# Side-chain choices in an antibody Fv against a DUF5615 protein

Target, a bacterial DUF5615 domain-containing protein: MKFLLDAQLPKKLSLFLNYKGHDSIHTLDLPNKNKSKDSELNSLSIKEQRVLVSKDMDFVESILVSSKPYKLLYINTGNINNSQLEELFVNNLENIIVFFKDNRFVELTSENIILHG

Starting antibody Fv: VH: QVQLQQSGPRLVRPSQTLSLTCAISGDSVSSSSGVWSWIRQSPSRGLEWLGRTYYRTVWLNDYAVSVKSRITVNPDTSRNQFTLQLNSVTPEDTALYYCARALQVGDMVLYDVLAYWGQGTLVTVSS VL: QSALTQPASVSGSPGQSITISCTGTSSDDRYNAPVNWYQQHPDKAPKVLLYEDSKRASGVSSRFSGSKSGNTASLTISGLQAEDQADYHCSSVDDGFRIVFGGGTKLTVL

Backbone model:
Amino acid sequence: MKFLLDAQLPKKLSLFLNYKGHDSIHTLDLPNKNKSKDSELNSLSIKEQRVLVSKDMDFVESILVSSKPYKLLYINTGNINNSQLEELFVNNLENIIVFFKDNRFVELTSENIILHG
Amino acid sequence: QVQLQQSGPRLVRPSQTLSLTCAISGDSVSSSSGVWSWIRQSPSRGLEWLGRTYYRTVWLNDYAVSVKSRITVNPDTSRNQFTLQLNSVTPEDTALYYCARALQVGDMVLYDVLAYWGQGTLVTVSS
Amino acid sequence: QSALTQPASVSGSPGQSITISCTGTSSDDRYNAPVNWYQQHPDKAPKVLLYEDSKRASGVSSRFSGSKSGNTASLTISGLQAEDQADYHCSSVDDGFRIVFGGGTKLTVL
């Protein structure tokens, strides 16, 4: 599965996805790094069929209104540290992958996974 | 199948740069499934993984903490090879150096499993 | 930095079973890091035997088996043969997914 992680997420999650045999890039690995625009990330997601992983509500609005990015994993976990986020992501990754077979928009919270279709 | 052929000098003087080359046949260095590593082995430290390079939309590198300030691993797509550069060497860098490719199982690449190894190059760092 | 501890040497007689341990200390095992095993004969590069704790690489005899419980992985060689005399290395990853090796175990077949 192919992923694109937003700059605000830990780079270690992108490394983990690659370590598990997926194809993942982090926004900080791109030429414009943390200055990459949302439109650039949406375009890359569509062009390369990458699930965009982001905490940013603007991508939620974009996928609902404009059908961009290609697919979205929305991280809505509240005030947890990077270690807690990494653990939550690792524990749920296999289920998240299965859910993206029939959904284009999935949300990860501290307590559950929400399927938006 | 995939074969790795190493080349480079066997003697390097202290403070110089150790430079080794690993030529690839049976695969492309830019393959989406290719993960290319350097490892060394010495009697005092055993096996040590040094770093890797791989292509995912851009070229990426991961380096061992112990050498990250001195190491560079570069692909060369025109010659289908990858290189190790280790700067400012000391006698502690004397070792048998290997290049390796990660194991691929179906469509999955296991970054931590080194399936194909070069023949090894003994590098001595000495005055 | 993570360290993997192996016994320096083990020995066994032909036909016996032996087990080599690989014990890691890790402050962070959130990623459930798998353990891999390599066999190395003198003057040769290492050869992967097992990966993902217990999966045999292509062409590896079923006499080689692996397990992991808690912080300790084990390589078991059953029906020990003279050609099993070699060095054995375990490996895993640290919290940055960098490869780490154990110190190695020399197996002597008596």

Numbering is sequential along each chain and follows no antibody scheme. Antibody residues are marked VH or VL; the others belong to the target. All structures and effects described here came from a predictive model, and real binding may differ.

In the starting complex, VL CDR-L1 and CDR-L3 covered a helical target surface comprising Lys12, Leu15, Phe16 and Tyr19, with CDR-L1 also reaching Ser83, Glu86, Glu87 and Val90. From VH, CDR-H3 met Asn18, Tyr19 and Gly21, while CDR-H2 lay against Asp23, Ile25, Asp29, Glu48 and Arg50. Each step made one substitution in the working design, meaning the best design up to that point.

## CDR-L3 and the Asp23 strand

Step 1. The variant with tyrosine in place of VL Gly96 behaved in the model as an improved binder and became the working design. Glycine had only grazed Leu15, whereas tyrosine rested against Lys12. Lysine has a long hydrocarbon stem beneath its charge, and covering it with a ring probably added useful contact.

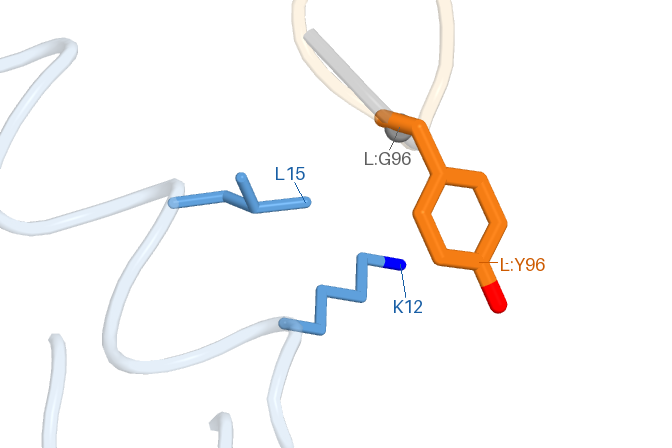
Tyrosine (orange) in place of VL Gly96 (gray), with target Lys12 and Leu15 in blue. These views use one predicted model apiece and draw its polar contacts as dashes; the discussion ignores those that don't recur across predictions.

Step 2. With tyrosine in place of VH Arg56, predicted binding trailed far behind that of the working design. Arginine had lain against Asp23, and the variant could not be placed reliably on the target. A flexible, positive side chain presumably suited this acidic neighbor better than a stiff, neutral ring.

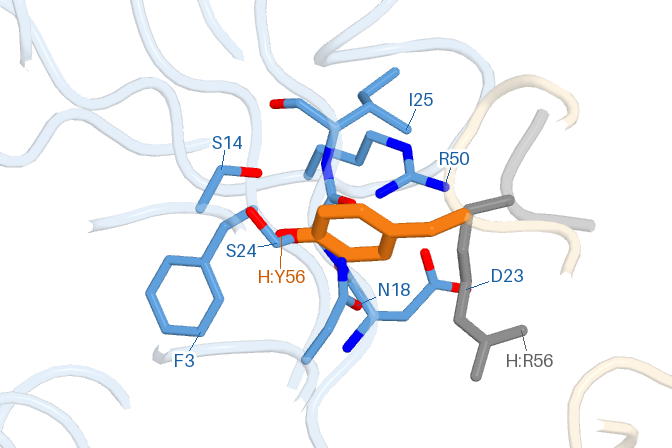
Tyrosine in place of VH Arg56, overlaid on the earlier pose near target Asn18, Asp23 and Ile25.

Step 3. When it came to tyrosine in place of VL Val93, modelled binding got much worse. Valine had packed against Tyr19, and the variant gave no trustworthy arrangement of the complex. The space beside the target's ring may have been too tight for a second one.

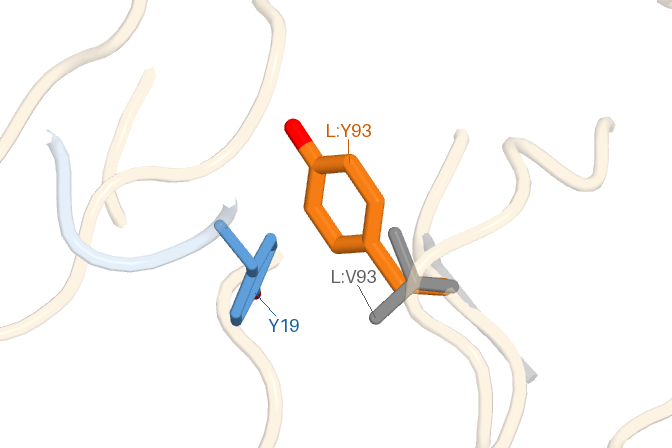
Tyrosine in place of VL Val93, overlaid on the earlier pose beside target Tyr19.

Step 4. Within CDR-L3, isoleucine in place of VL Phe97 sharply decreased predicted affinity. Phenylalanine had spanned Leu15, Phe16 and Tyr19; with isoleucine, the antibody's position became uncertain. Both are hydrophobic, so the ring's reach and flat shape probably mattered.

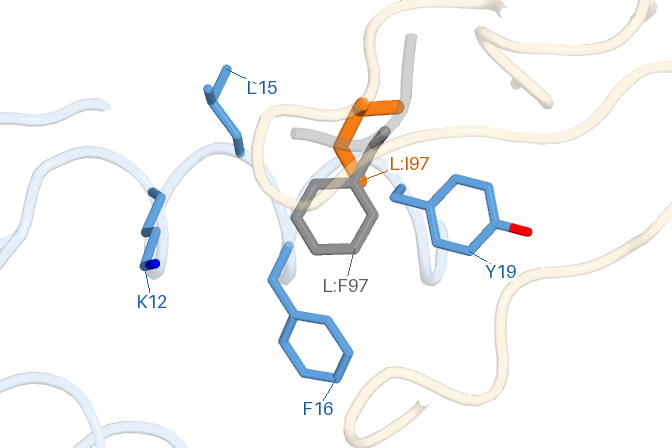
Isoleucine in place of VL Phe97, with target Lys12, Leu15, Phe16 and Tyr19.

## Near target Lys12 and Asp29

Step 5. The variant with tyrosine in place of VL Asp28 was predicted to bind about as well as the working design and was not kept. Aspartate had only brushed Lys12, and tyrosine found no consistent partner, while VL Arg30 lost its packing against Glu87. The added ring apparently had nothing to rest on.

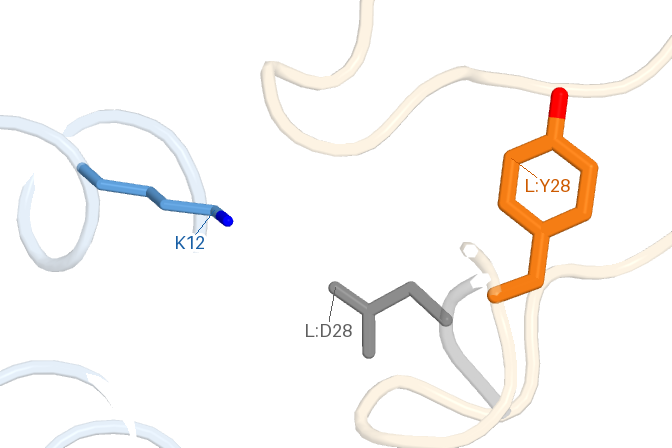
Tyrosine in place of VL Asp28, near target Lys12.

Step 6. With aspartate in place of VH Leu60, computed binding fell short of the working design's. Leucine had packed against Asp29. Aspartate formed a salt bridge with Lys11 but brought its negative charge close to Asp29. Repulsion and lost packing plausibly outweighed both the bridge and a contact gained between VH Met108 and Gly21.

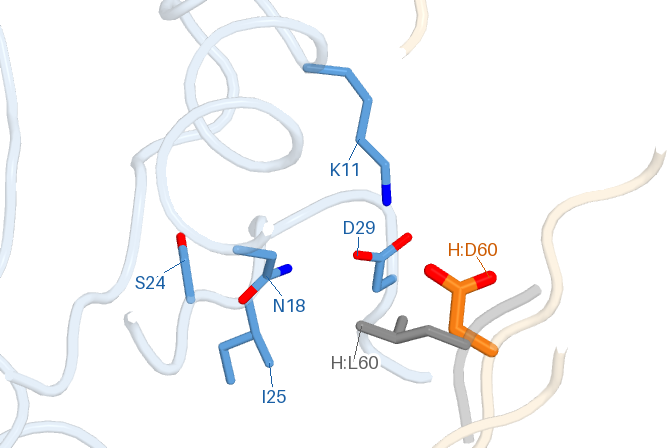
Aspartate in place of VH Leu60, with target Lys11, Ile25 and Asp29.

## The CDR3 loops along the Tyr19 helix

Step 7. As for leucine in place of VH Tyr111, predicted binding got better, and the substitution was carried forward. Tyrosine had touched Asn18 and Tyr19, whereas leucine touched only Asn18. Meanwhile, VH Arg56 gained a hydrogen bond to Asn18 and VH Met108 settled against Gly21. The smaller side chain may have let its neighbors fit more closely.

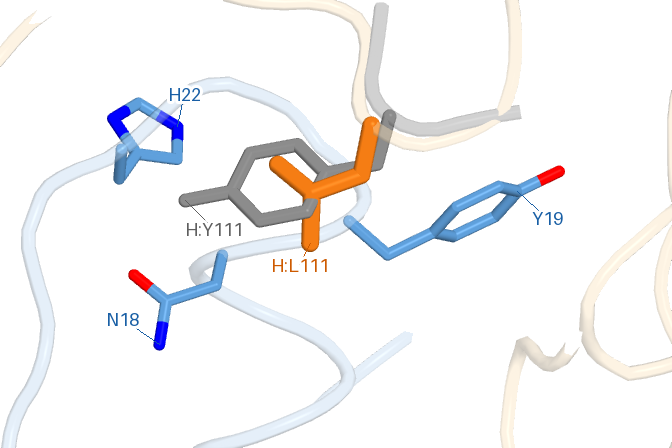
Leucine in place of VH Tyr111, with target Asn18, Tyr19 and His22.

Step 8. Within CDR-L3, glutamate in place of VL Phe97 greatly lowered expected affinity. The ring had covered Leu15, Phe16 and Tyr19, and the model found no dependable placement for the variant. A carboxylate is costly to remove from water, and this largely nonpolar patch probably offered little compensation.

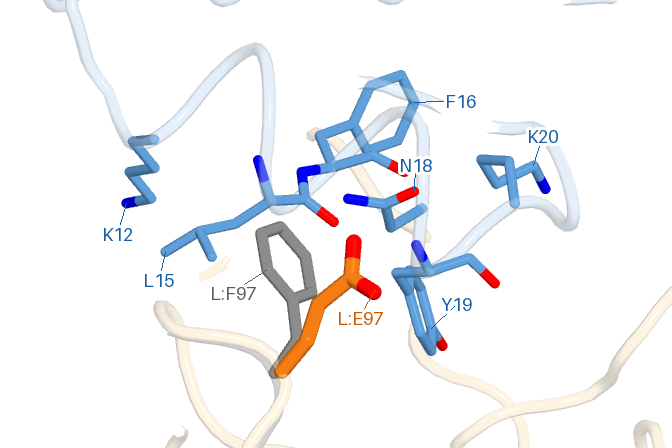
Glutamate in place of VL Phe97, overlaid on the earlier pose near target Leu15, Phe16 and Tyr19.

## CDR-H2 beside Glu48

Step 9. The variant with serine in place of VH Thr57 behaved in the model much like the working design, so threonine stayed. Serine preserved the hydrogen bond to Glu48 but lost the one to Arg50, along with packing against Ile25 and Glu48. Those lost contacts seemed to contribute little overall.

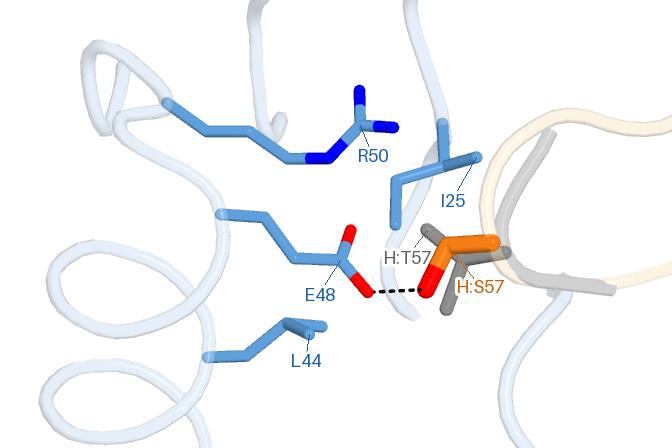
Serine in place of VH Thr57, with target Ile25, Leu44, Glu48 and Arg50.

## CDR-L1 and neighboring loops on the helical face

Step 10. With histidine in place of VL Pro34, predicted binding surpassed that of the working design, which this variant replaced. Proline had made only glancing contact with Tyr19, while histidine hydrogen-bonded to it through its own backbone. Proline lacks an amide hydrogen, so restoring that donor was a likely source of the gain. Elsewhere, VH Val109 formed a backbone-to-backbone hydrogen bond with Gly21, and VH Arg56 lost its bond to Asn18.

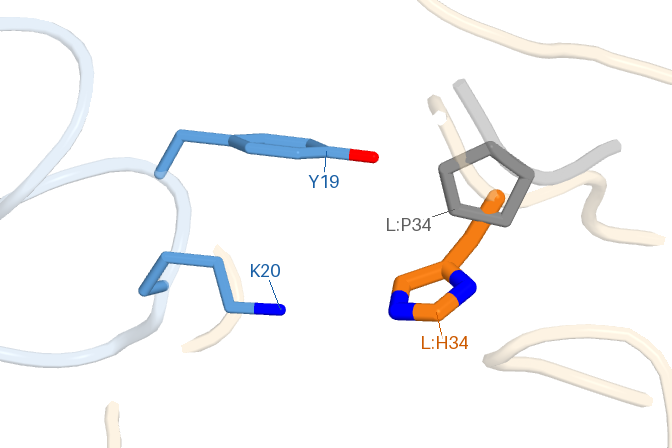
Histidine in place of VL Pro34, with target Tyr19 and Lys20.

Step 11. When it came to arginine in place of VL His34, modelled binding stayed about where it was, and histidine was retained. Arginine kept the backbone bond, packed against Tyr19 and added a hydrogen bond to that residue's backbone. It also put positive charge near Lys20, which may have cancelled those gains.

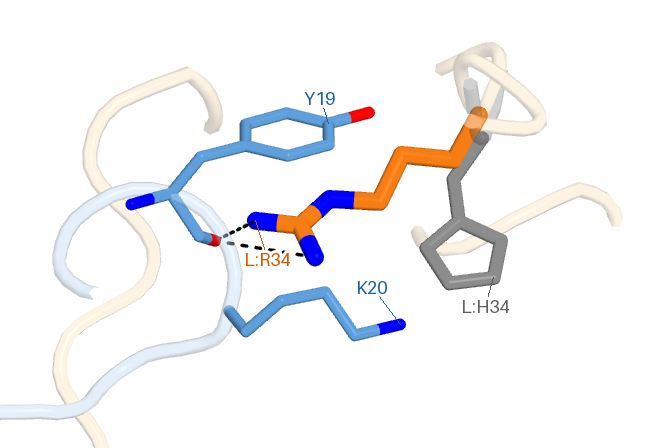
Arginine in place of VL His34, with target Tyr19 and Lys20.

Step 12. Within the updated working design, isoleucine in place of VL Phe97 again cut predicted affinity steeply. This time the contacts could be read: isoleucine reached Leu15 and Tyr19 but missed Phe16. Hydrogen bonds involving backbone atoms also disappeared between VH Val109 and Gly21, VL Arg30 and Ser83, and VL Asp95 and Lys12. The ring may therefore have helped seat the whole Fv.

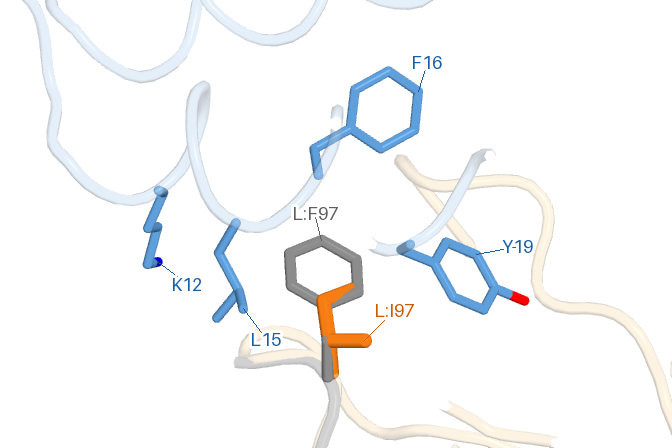
Isoleucine in place of VL Phe97, beside target Lys12, Leu15, Phe16 and Tyr19.

Step 13. The variant with phenylalanine in place of VL Tyr31 was computed to be a roughly equivalent binder and was not adopted. Removing the hydroxyl removed a hydrogen bond to Glu86, but the ring still lay against Lys12, Phe16 and Val90. Packing appeared to be this position's main contribution.

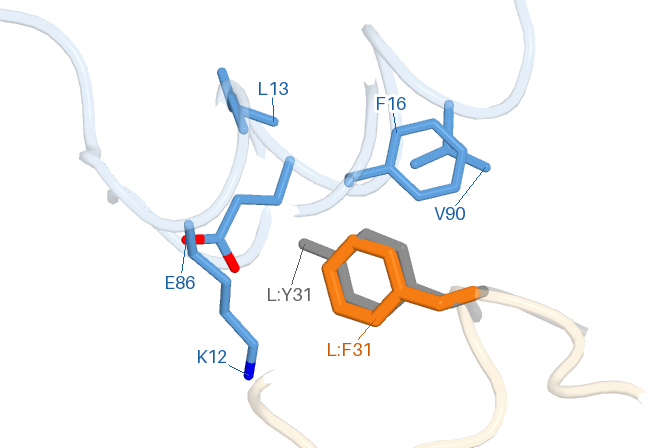
Phenylalanine in place of VL Tyr31, with target Lys12, Phe16, Glu86 and Val90.

Step 14. With threonine in place of VL Phe97, expected binding fell far below that of the working design. Like isoleucine, threonine touched Leu15 and Tyr19 but not Phe16, and the bond between VH Val109 and Gly21 was lost. VL Asp95 exchanged its backbone bond to Lys12 for a salt bridge, and VL Tyr96 gained contact with Leu15. These adjustments evidently could not make up for the ring.

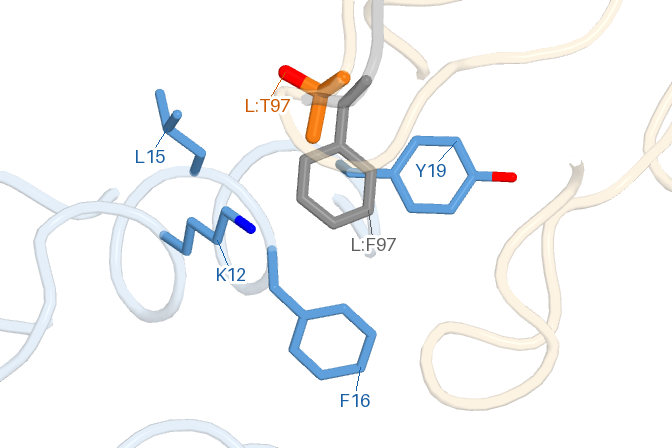
Threonine in place of VL Phe97, with target Lys12, Leu15, Phe16 and Tyr19.

Step 15. As for tyrosine in place of VL His34, predicted binding hardly moved, and histidine stayed. Tyrosine kept the backbone bond to Tyr19 and added a hydrogen bond to Lys20. Histidine, arginine and tyrosine had now fared alike, suggesting that their shared backbone interaction mattered more than the side chain.

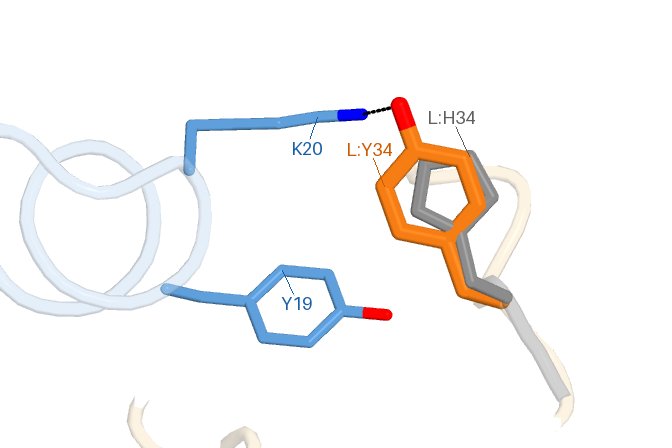
Tyrosine in place of VL His34, with target Tyr19 and Lys20.

Step 16. Within CDR-H3, histidine in place of VH Leu111 left computed affinity essentially unaltered and was not kept. Both residues packed against Asn18, and both are smaller than the original tyrosine, consistent with a preference for less bulk. The bond between VH Val109 and Gly21 vanished at no clear cost, so it was probably dispensable.

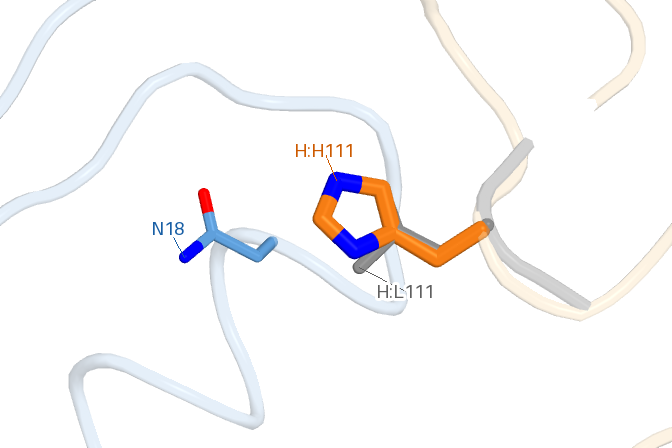
Histidine in place of VH Leu111, beside target Asn18.

Step 17. The variant with arginine in place of VL Ala33 behaved in the model about the same as the working design, so alanine remained. Alanine had scarcely reached Tyr19, whereas arginine lay against it. The contacts did not explain why this brought no benefit.

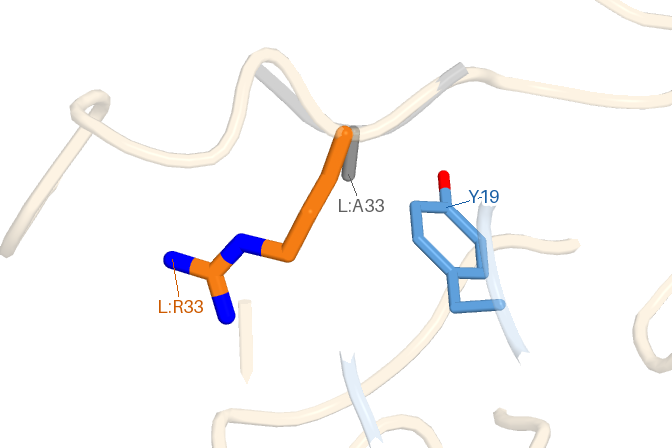
Arginine in place of VL Ala33, beside target Tyr19.

## The interface as a whole

The best design overall: VH: QVQLQQSGPRLVRPSQTLSLTCAISGDSVSSSSGVWSWIRQSPSRGLEWLGRTYYRTVWLNDYAVSVKSRITVNPDTSRNQFTLQLNSVTPEDTALYYCARALQVGDMVLLDVLAYWGQGTLVTVSS VL: QSALTQPASVSGSPGQSITISCTGTSSDDRYNAHVNWYQQHPDKAPKVLLYEDSKRASGVSSRFSGSKSGNTASLTISGLQAEDQADYHCSSVDDYFRIVFGGGTKLTVL

It combined tyrosine in place of VL Gly96, leucine in place of VH Tyr111 and histidine in place of VL Pro34. Its interface was modelled with confidence, and its predicted binding was far better than that of the starting Fv.

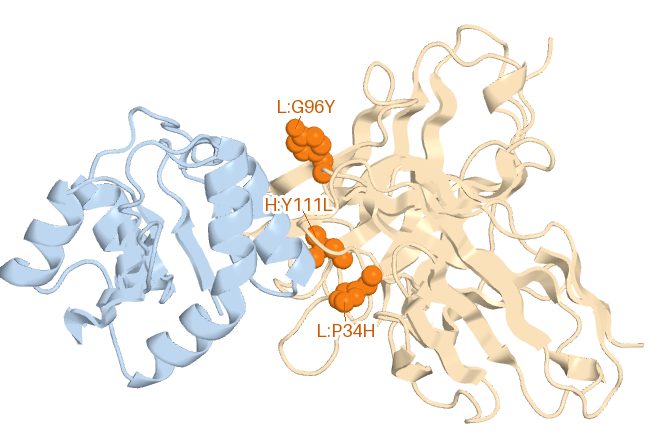
The final complex, with the target pale blue, the Fv pale orange and the substituted side chains as orange spheres.

The predictions favored phenylalanine at VL 97 spanning Leu15, Phe16 and Tyr19, a compact valine at VL 93 against Tyr19, and arginine at VH 56, which formed a salt bridge with Asp23 in the final model. Around these, they favored tyrosine at VL 96 over Lys12, a backbone able to donate a hydrogen bond at VL 34, and a medium-sized leucine or histidine at VH 111. Either tyrosine or phenylalanine served at VL 31, and either threonine or serine at VH 57.

They argued against smaller or acidic replacements at VL 97, tyrosine at VL 93 or VH 56, proline at VL 34, and a negative charge at VH 60 beside Asp29. Larger side chains at VL 28 and VL 33 offered no predicted advantage.